The target is a nucleotidyltransferase family protein from an unclassified Meiothermus, possibly a single domain of it: MEFLSEQKRAALAELCREYGVVRLEVFGSAARGHDFGPDSDVDLLVRFAAGVNLGPWLSRYFELKERLEALLGRRVDLITDGGQLKPRFLEAIRNDRVLLYGEQNQAVA

The starting design is an 89-residue minibinder: QSPEEEREIIREGAFFQLYYMSRMRKRRAVPRLSGEEIERLARERARQFLSVIPQQRGLSEEEIDRLFPKLVKLMARMLRAFYRRLAAQ

In silico complex, binder last:
């Protein structure tokens, strides 16, 4: 991915650990590549560890978003996967999700 | 959810929306949006907010579905006021 070099991957992992992120994926145009332009936002899907505290007024959520923007050099649209996303949304992005950080799940039939 | 808890969540949603509006105000060129585009953006922001809050508050799907239209209405109203002020400059 052009917006995420090898050096930036290490910094991304550190940032994810600092904020209690257990899974981070890119989706949408940034994941597809072909309709991703120089001013396109990077769509990210984040899952936090159980019990993570995002601070008063979700301050740590916004802090993470801004640090991700600084790291990637692009505006970020940060969506939380807390298990409450609508099935239609999940289906719409099903084939356009790329793992950036987190454990690779074993395929189960 | 009590009416008081619902009002607190709606108020927190307003703060969530204010964050994004403050970021837009800092941009050199803020795009003008149609009424339809404002509604779409309001839905996107409400959806984003509701993806975060259940993890913090333990909301059920029924509670989320009840909150969504209220948040969209609030956030669209906030966006319309924001763009109205920009047009007056």
């Amino acid at each position: 991915m052009e917006f995420l070099s090898e050096q930036k991957r290490a910094a991304l992992a550190e940032l994810c650990r600092e904020y209690g992120v257990v899974r981070l994926e890119v989706f949408g145009s940034a994941a597809r590549g072909h309709d991703f332009g120089p001013d396109s936002d990077v769509d990210l899907l984040v899952r936090f560890a159980a019990g993570v505290n995002l601070g008063p007024w979700l301050s740590r959520y916004f802090e993470l978003k801004e640090r991700l923007e600084a790291l990637l050099g692009r505006r970020v649209d940060l969506i939380t996967d807390g298990g409450q996303l609508k099935p239609r949304f999940l289906e719409a992005i099903r084939n356009d999700r790329v793992l950036l950080y987190g454990e690779q799940n074993q395929a189960v039939a | 959810q009590s009416p008081e808890e619902e009002r607190e969540i709606i108020r927190e949603g307003a703060f969530f929306q204010l964050y994004y509006m403050s970021r837009m105000r800092k941009r050199r060129a803020v795009p003008r949006l149609s009424g339809e585009e404002i509604e779409r953006l309001a839905r996107e922001r409400a959806r984003q907010f509701l993806s975060v809050i259940p993890q913090q508050r333990g909301l059920s799907e029924e509670e989320i579905d009840r909150l969504f239209p209220k948040l969209v209405k609030l956030m669209a109203r906030m966006l319309r006021a924001f763009y109205r002020r920009l047009a007056a400059q």

The site includes a hydrophobic stretch of the target, Leu54, Trp57, Leu58, Tyr61 and Phe62, with charged residues such as Lys65, Glu66, Asp77 and Lys86 nearby. The binder's first helix meets it with Phe15, Phe16, Tyr19 and Tyr20, its second with Gln48, Phe49 and their neighbors, and its third reaches Gln84 and Lys86. Every structure and every shift in binding here comes from computation, not experiment. Each step makes swaps in the binder and is compared with the current lead.

What happens if we change glutamine 56 to arginine? The design ranks lower. The glutamine rests against the target's Leu54, and with arginine the complex cannot be modelled reliably. A long, charged side chain may be a poor neighbor for that leucine.

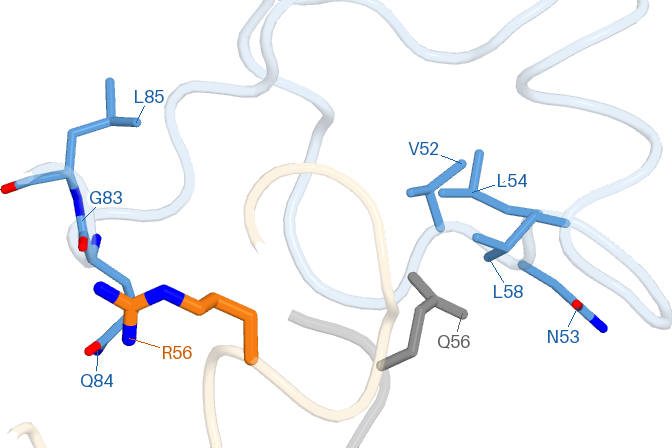
Glutamine 56 to arginine, laid onto the earlier pose near the target's Leu54 and Leu58, with the old side chain gray, the new one orange and target residues blue. Here and below, any dashes link polar atoms that lie close in one sampled model; only those that persist from model to model count as bonds in the text.

And arginine 23 to glutamate? This scores far above the start and becomes the current lead. The arginine forms salt bridges with the target's Glu66 and Glu69 but sits close to its positive Lys65 and Arg75. Glutamate gives up those bridges and has like-charged neighbors of its own, so the gain is not obvious, though relief from the positive pair may matter more. Elsewhere, binder Phe15 gains contact with target Phe62.

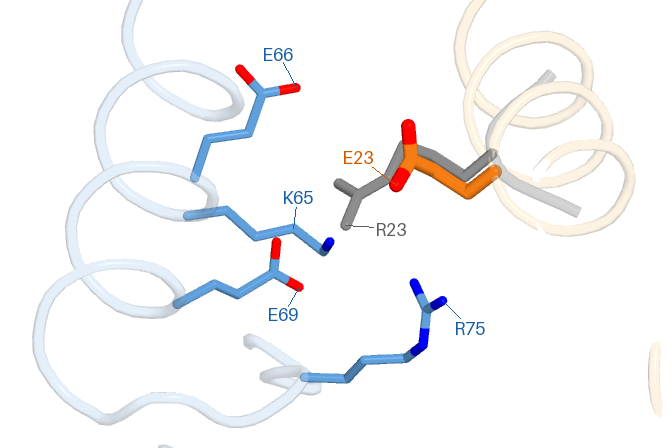
Arginine 23 to glutamate, among the target's Lys65, Glu66, Glu69 and Arg75.

How about phenylalanine 15 to lysine, arginine 47 to glutamate and valine 52 to leucine together? The combination is computed to be strongly unfavorable, and its placement is uncertain. In the lead, Phe15 lies against the target's Trp57 and Phe62, Arg47 only grazes Lys86, and Val52 meets Leu58, Tyr61 and Thr80. Putting a charge against aromatic rings is a plausible cost, but the three swaps cannot be separated.

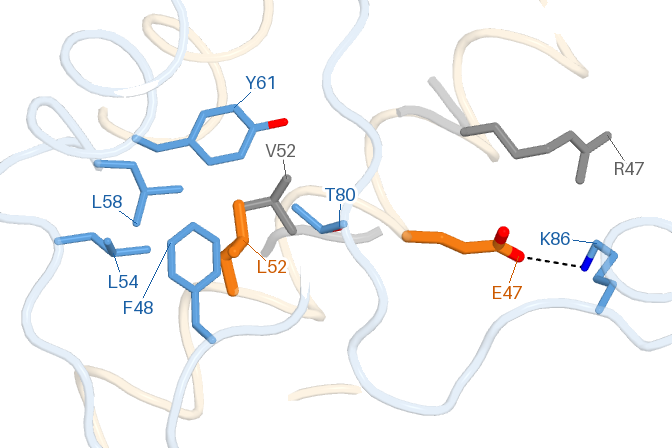
Valine 52 to leucine and arginine 47 to glutamate, with the target's Leu58, Tyr61, Thr80 and Lys86.

What does arginine 27 to tyrosine do? It ranks far lower. This loop arginine sits near the target's Arg75, and tyrosine replaces that like-charge pairing with a hydrogen bond. The exchange looks attractive, so the contacts do not explain the drop.

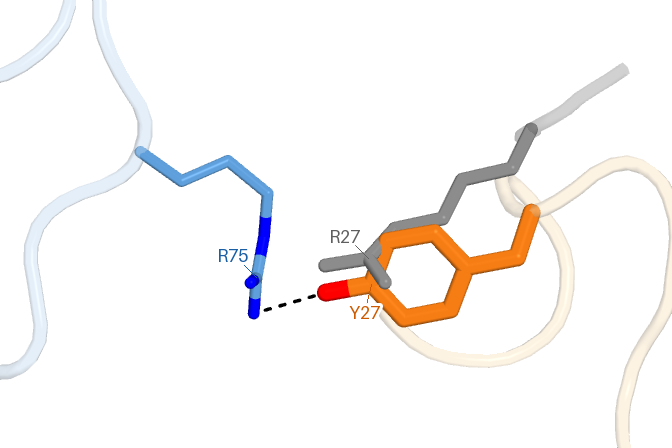
Arginine 27 to tyrosine, beside the target's Arg75.

Where do alanine 29 to arginine, glutamate 44 to lysine and isoleucine 53 to methionine take us? Together they are predicted to be strongly beneficial, and all three enter the current lead. Position 29 stays clear of the target, and methionine keeps the isoleucine's contact with Leu58. Where Glu44 had no stable partner, Lys44 forms a salt bridge with the target's Asp77, and the binder's Arg45 joins in. Binder Gln55 also gains contact with target Phe48 and the backbone of Val52. Charge pairing at Asp77 is an appealing explanation, though no swap is tested alone.

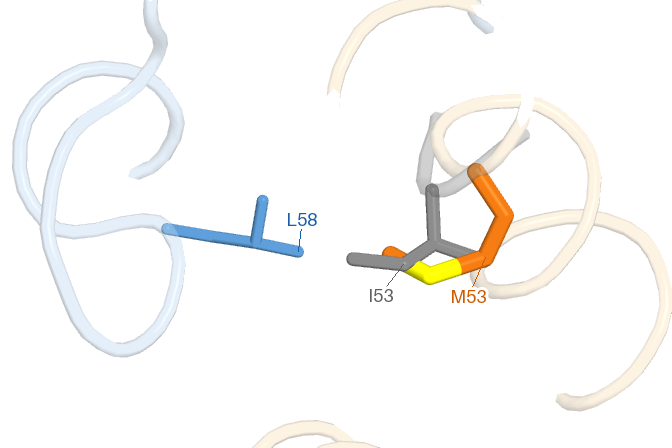
Isoleucine 53 to methionine, next to the target's Leu58.

Does isoleucine 64 to valine matter? It scores below the lead. Neither side chain touches the target consistently here, yet the binder's Gln55 and Gln56 lose some contacts while gaining little back. The smaller residue may alter the support behind that part of the second helix.

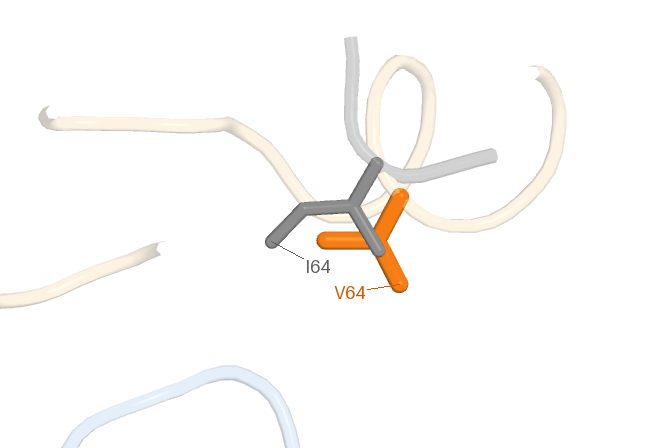
Isoleucine 64 to valine, with no target residue close enough to be drawn.

What of glutamine 55 to phenylalanine? The swap is predicted to be neutral, and the lead stands. Glutamine touches the target's Phe48 and hydrogen-bonds to the backbone of Ala49 and Val52. The ring cannot make those bonds but lies against Phe48, Val52 and Thr80 through Gly82, so added packing seems to offset the loss.

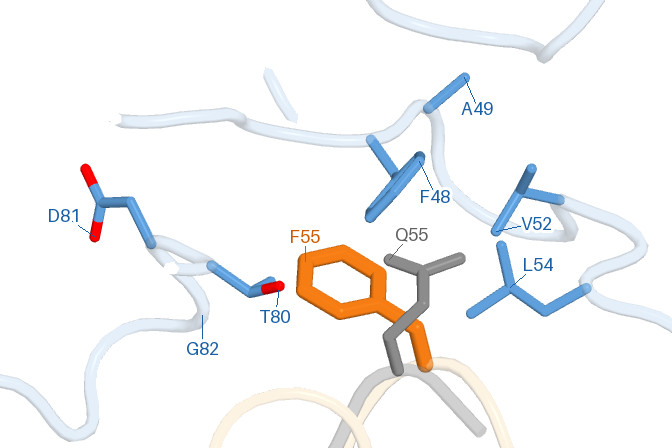
Glutamine 55 to phenylalanine, among the target's Phe48, Ala49, Val52 and Thr80 through Gly82.

How does arginine 27 to tyrosine fare in the present lead? It ranks about level and is not kept. The arginine now pairs with the target's Asp41 while leaning against Arg75. Tyrosine keeps the Arg75 contact and sheds both the attraction and the repulsion. The same swap was costly earlier, so its effect evidently depends on the rest of the design.

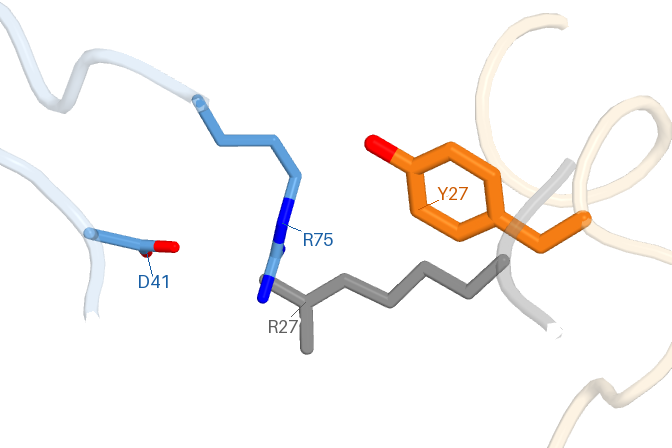
Arginine 27 to tyrosine, with the target's Asp41 and Arg75.

What if we turn aspartate 65 to serine? The design scores about the same, so aspartate stays. Serine gives up a salt bridge with the target's Lys86, which may matter little because the binder's Glu61 also pairs with that lysine in the lead.

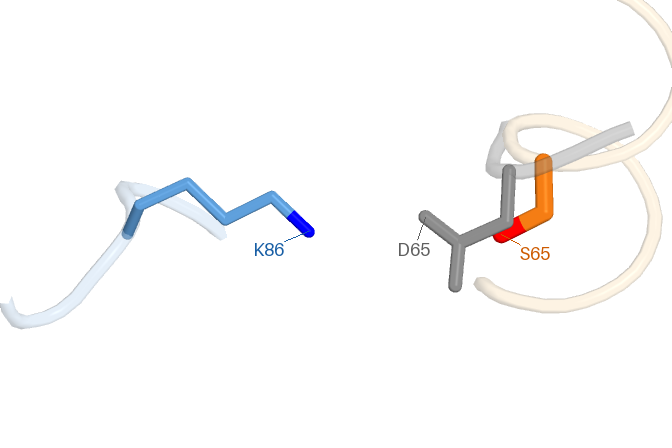
Aspartate 65 to serine, near the target's Lys86.

And glutamate 61 to leucine? This is computed to be neutral and is set aside. Leucine trades the salt bridge with the target's Lys86 for contact with Gln84. Either of the binder's acids here appears dispensable on its own.

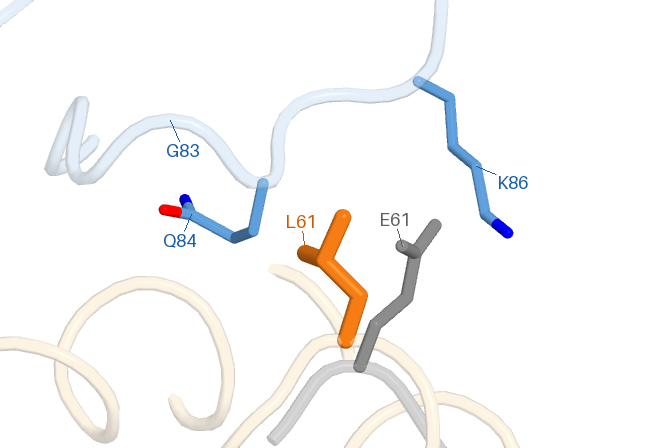
Glutamate 61 to leucine, by the target's Gly83, Gln84 and Lys86.

What comes of glutamate 23 to methionine? It is predicted to be deleterious. Methionine removes the like-charge pairing with the target's Glu66 and Glu69 but finds no lasting contact. Since glutamate outranks both arginine and methionine, its negative charge may suit the wider surroundings, including Lys65 and Arg75, although no direct salt bridge shows this.

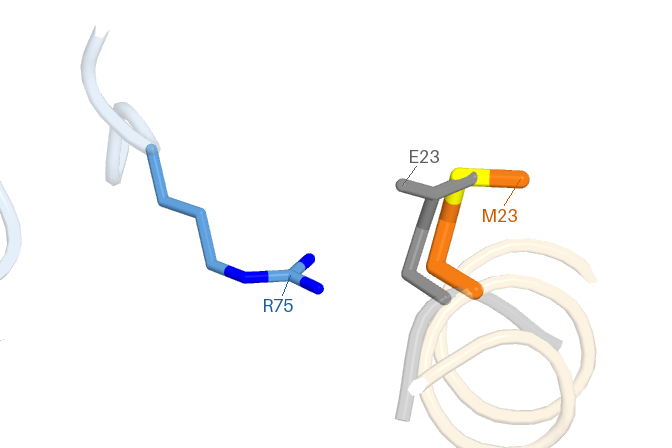
Glutamate 23 to methionine, near the target's Arg75.

What about valine 52 to alanine? It ranks higher and gives us a new current lead. Valine touches the target's Leu58 and Tyr61, whereas alanine reaches only Leu58, and the binder's Ser51 stops resting against Thr80. Lost contacts do not explain a gain, but alanine favors helices more than branched valine does, and it may fit more easily here.

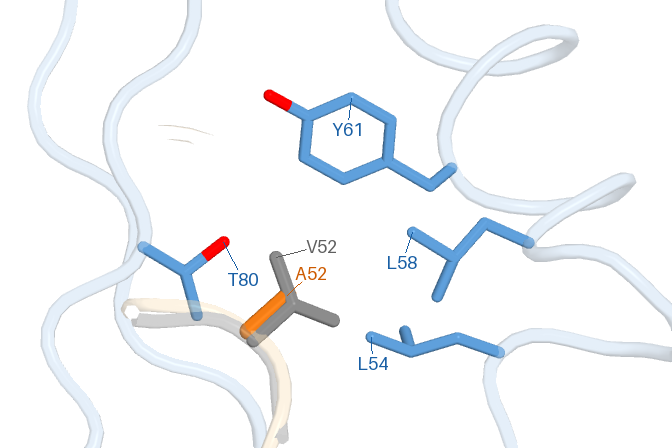
Valine 52 to alanine, with the target's Leu54, Leu58, Tyr61 and Thr80.

What follows from arginine 11 to lysine, arginine 27 to histidine and lysine 44 to leucine? The trio scores far below the lead, with no dependable model of the complex. The original residues contact the target's Trp57, Arg75 and Asp77, respectively. Leucine cannot keep the Asp77 salt bridge, but the other swaps may share the blame.

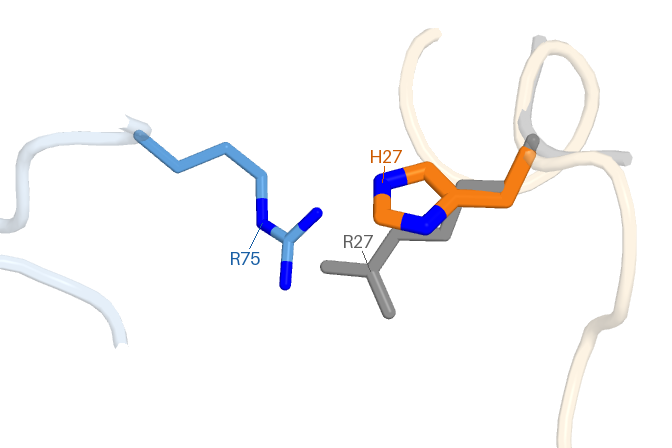
Arginine 27 to histidine, laid onto the earlier pose beside the target's Arg75.

How does arginine 45 to lysine compare? It is computed to be strongly unfavorable. Arg45 forms a salt bridge with the target's Asp77, and the lysine variant has no trustworthy placement. The charge is unchanged, which suggests that arginine's reach or its flat, hydrogen-bonding guanidinium group matters.

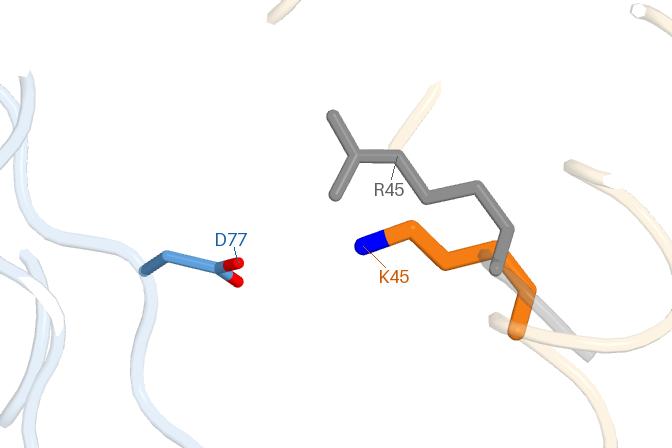
Arginine 45 to lysine, at the target's Asp77.

And phenylalanine 15 to proline? The design ranks far lower, and its binding arrangement is unclear. The swap removes a ring that lies against the target's Trp57, and proline lacks the backbone hydrogen that a helix needs. Either could be responsible.

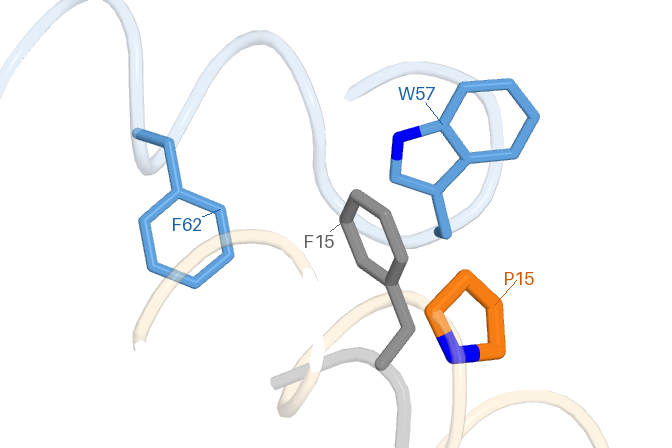
Phenylalanine 15 to proline, with the target's Trp57 and Phe62.

What do serine 51 to glutamate, glutamate 61 to glutamine and aspartate 65 to glutamate do together? They are predicted to be strongly deleterious. Serine hydrogen-bonds to the backbone of the target's Thr80, while the longer glutamate bonds to the backbone of Gly82, Gln84 and Leu85. Gln61 bonds to Gln84, but both salt bridges to Lys86 vanish, as does the bond from binder Gln48 to target Tyr61. These losses may outweigh the new contacts, though no single swap can be blamed.

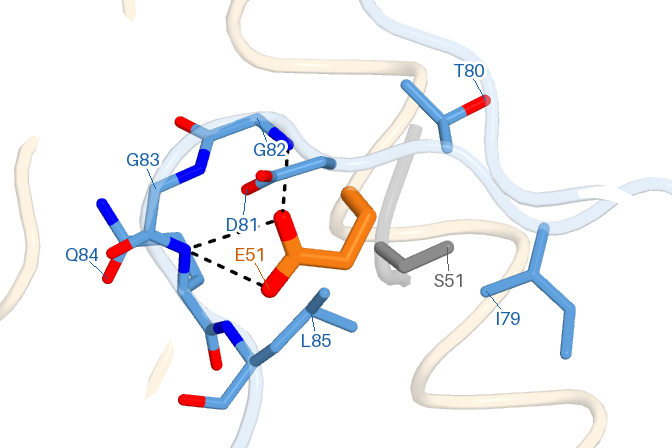
Serine 51 to glutamate, along the target's Ile79 through Leu85.

What happens with glutamine 55 to arginine? It scores far below the lead. Arginine still touches the target's Phe48, but its hydrogen bonds go to the backbone of Phe48 and Asp81 instead of Ala49 and Val52. The binder's Gln56 also loses its bond to target Leu54. Since phenylalanine was tolerated, charge or length is a likelier problem than the missing glutamine bonds.

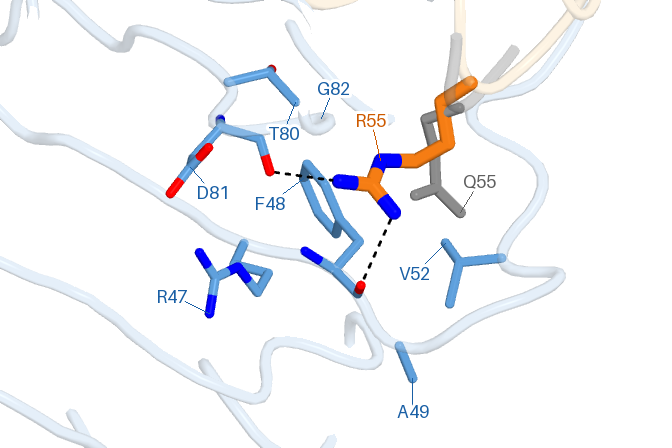
Glutamine 55 to arginine, among the target's Arg47, Phe48, Ala49, Val52 and Asp81.

How about glutamate 12 to glycine, phenylalanine 16 to leucine and glutamate 61 to glutamine? This set ranks far lower and cannot be placed with confidence. In the lead, Glu12 touches the target's Trp57, Phe16 spans Leu58, Tyr61 and Phe62, and Glu61 pairs with Lys86. Glycine may loosen the helix and leucine may underfill the aromatic patch, but their effects are entangled.

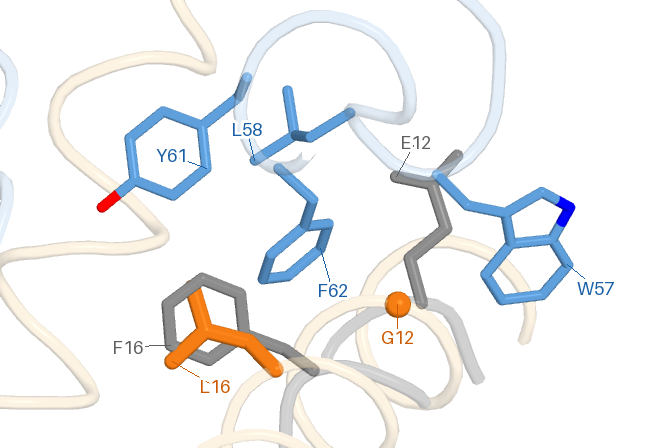
Phenylalanine 16 to leucine and glutamate 12 to glycine, with the target's Trp57, Leu58, Tyr61 and Phe62.

And what does glutamate 12 to phenylalanine bring? It is computed to be strongly unfavorable. The ring keeps contact with the target's Trp57 and adds Leu58. However, binder Arg11 loses Trp57, and binder Gln48 and Gln56 lose hydrogen bonds to Tyr61 and the Leu54 backbone. The added bulk may push its neighbors out of place.

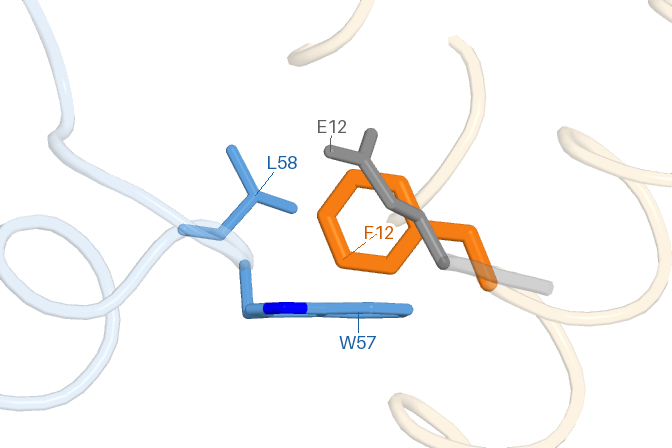
Glutamate 12 to phenylalanine, against the target's Trp57 and Leu58.

The best design overall carries Glu23, Arg29, Lys44, Ala52 and Met53. It ranks far above the start, and its interface is predicted with confidence: QSPEEEREIIREGAFFQLYYMSEMRKRRRVPRLSGEEIERLARKRARQFLSAMPQQRGLSEEEIDRLFPKLVKLMARMLRAFYRRLAAQ

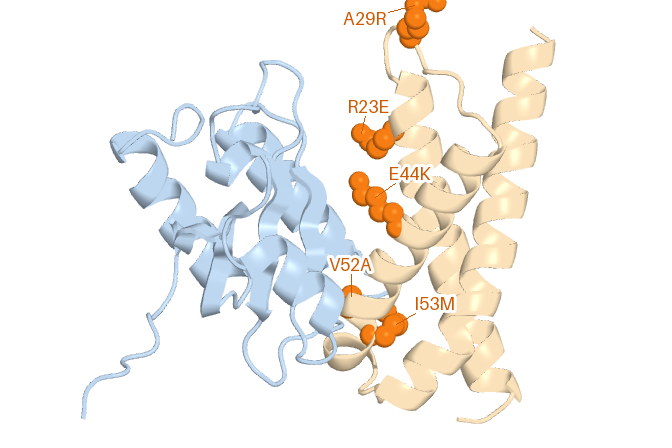
The final complex, with the target pale blue, the binder pale orange and the side chains that differ from the start as orange spheres.

The predictions favor a binder that covers the target's Trp57, Leu58, Tyr61 and Phe62 with aromatic residues at 15, 16, 19 and 49, alongside a small alanine at 52. They favor positive charge facing Asp77, with Lys44 and specifically arginine at 45, and Gln48 hydrogen-bonding nearby. Glutamate is preferred at 23, isoleucine at 64, and uncharged residues at 55 and 56, where glutamines can grip the target's backbone. Either acid facing Lys86 can go, but keeping one looks prudent. The changes to avoid are arginine at 23, 55 or 56, proline at 15, and a bulky ring at 12, even when they offer extra contacts.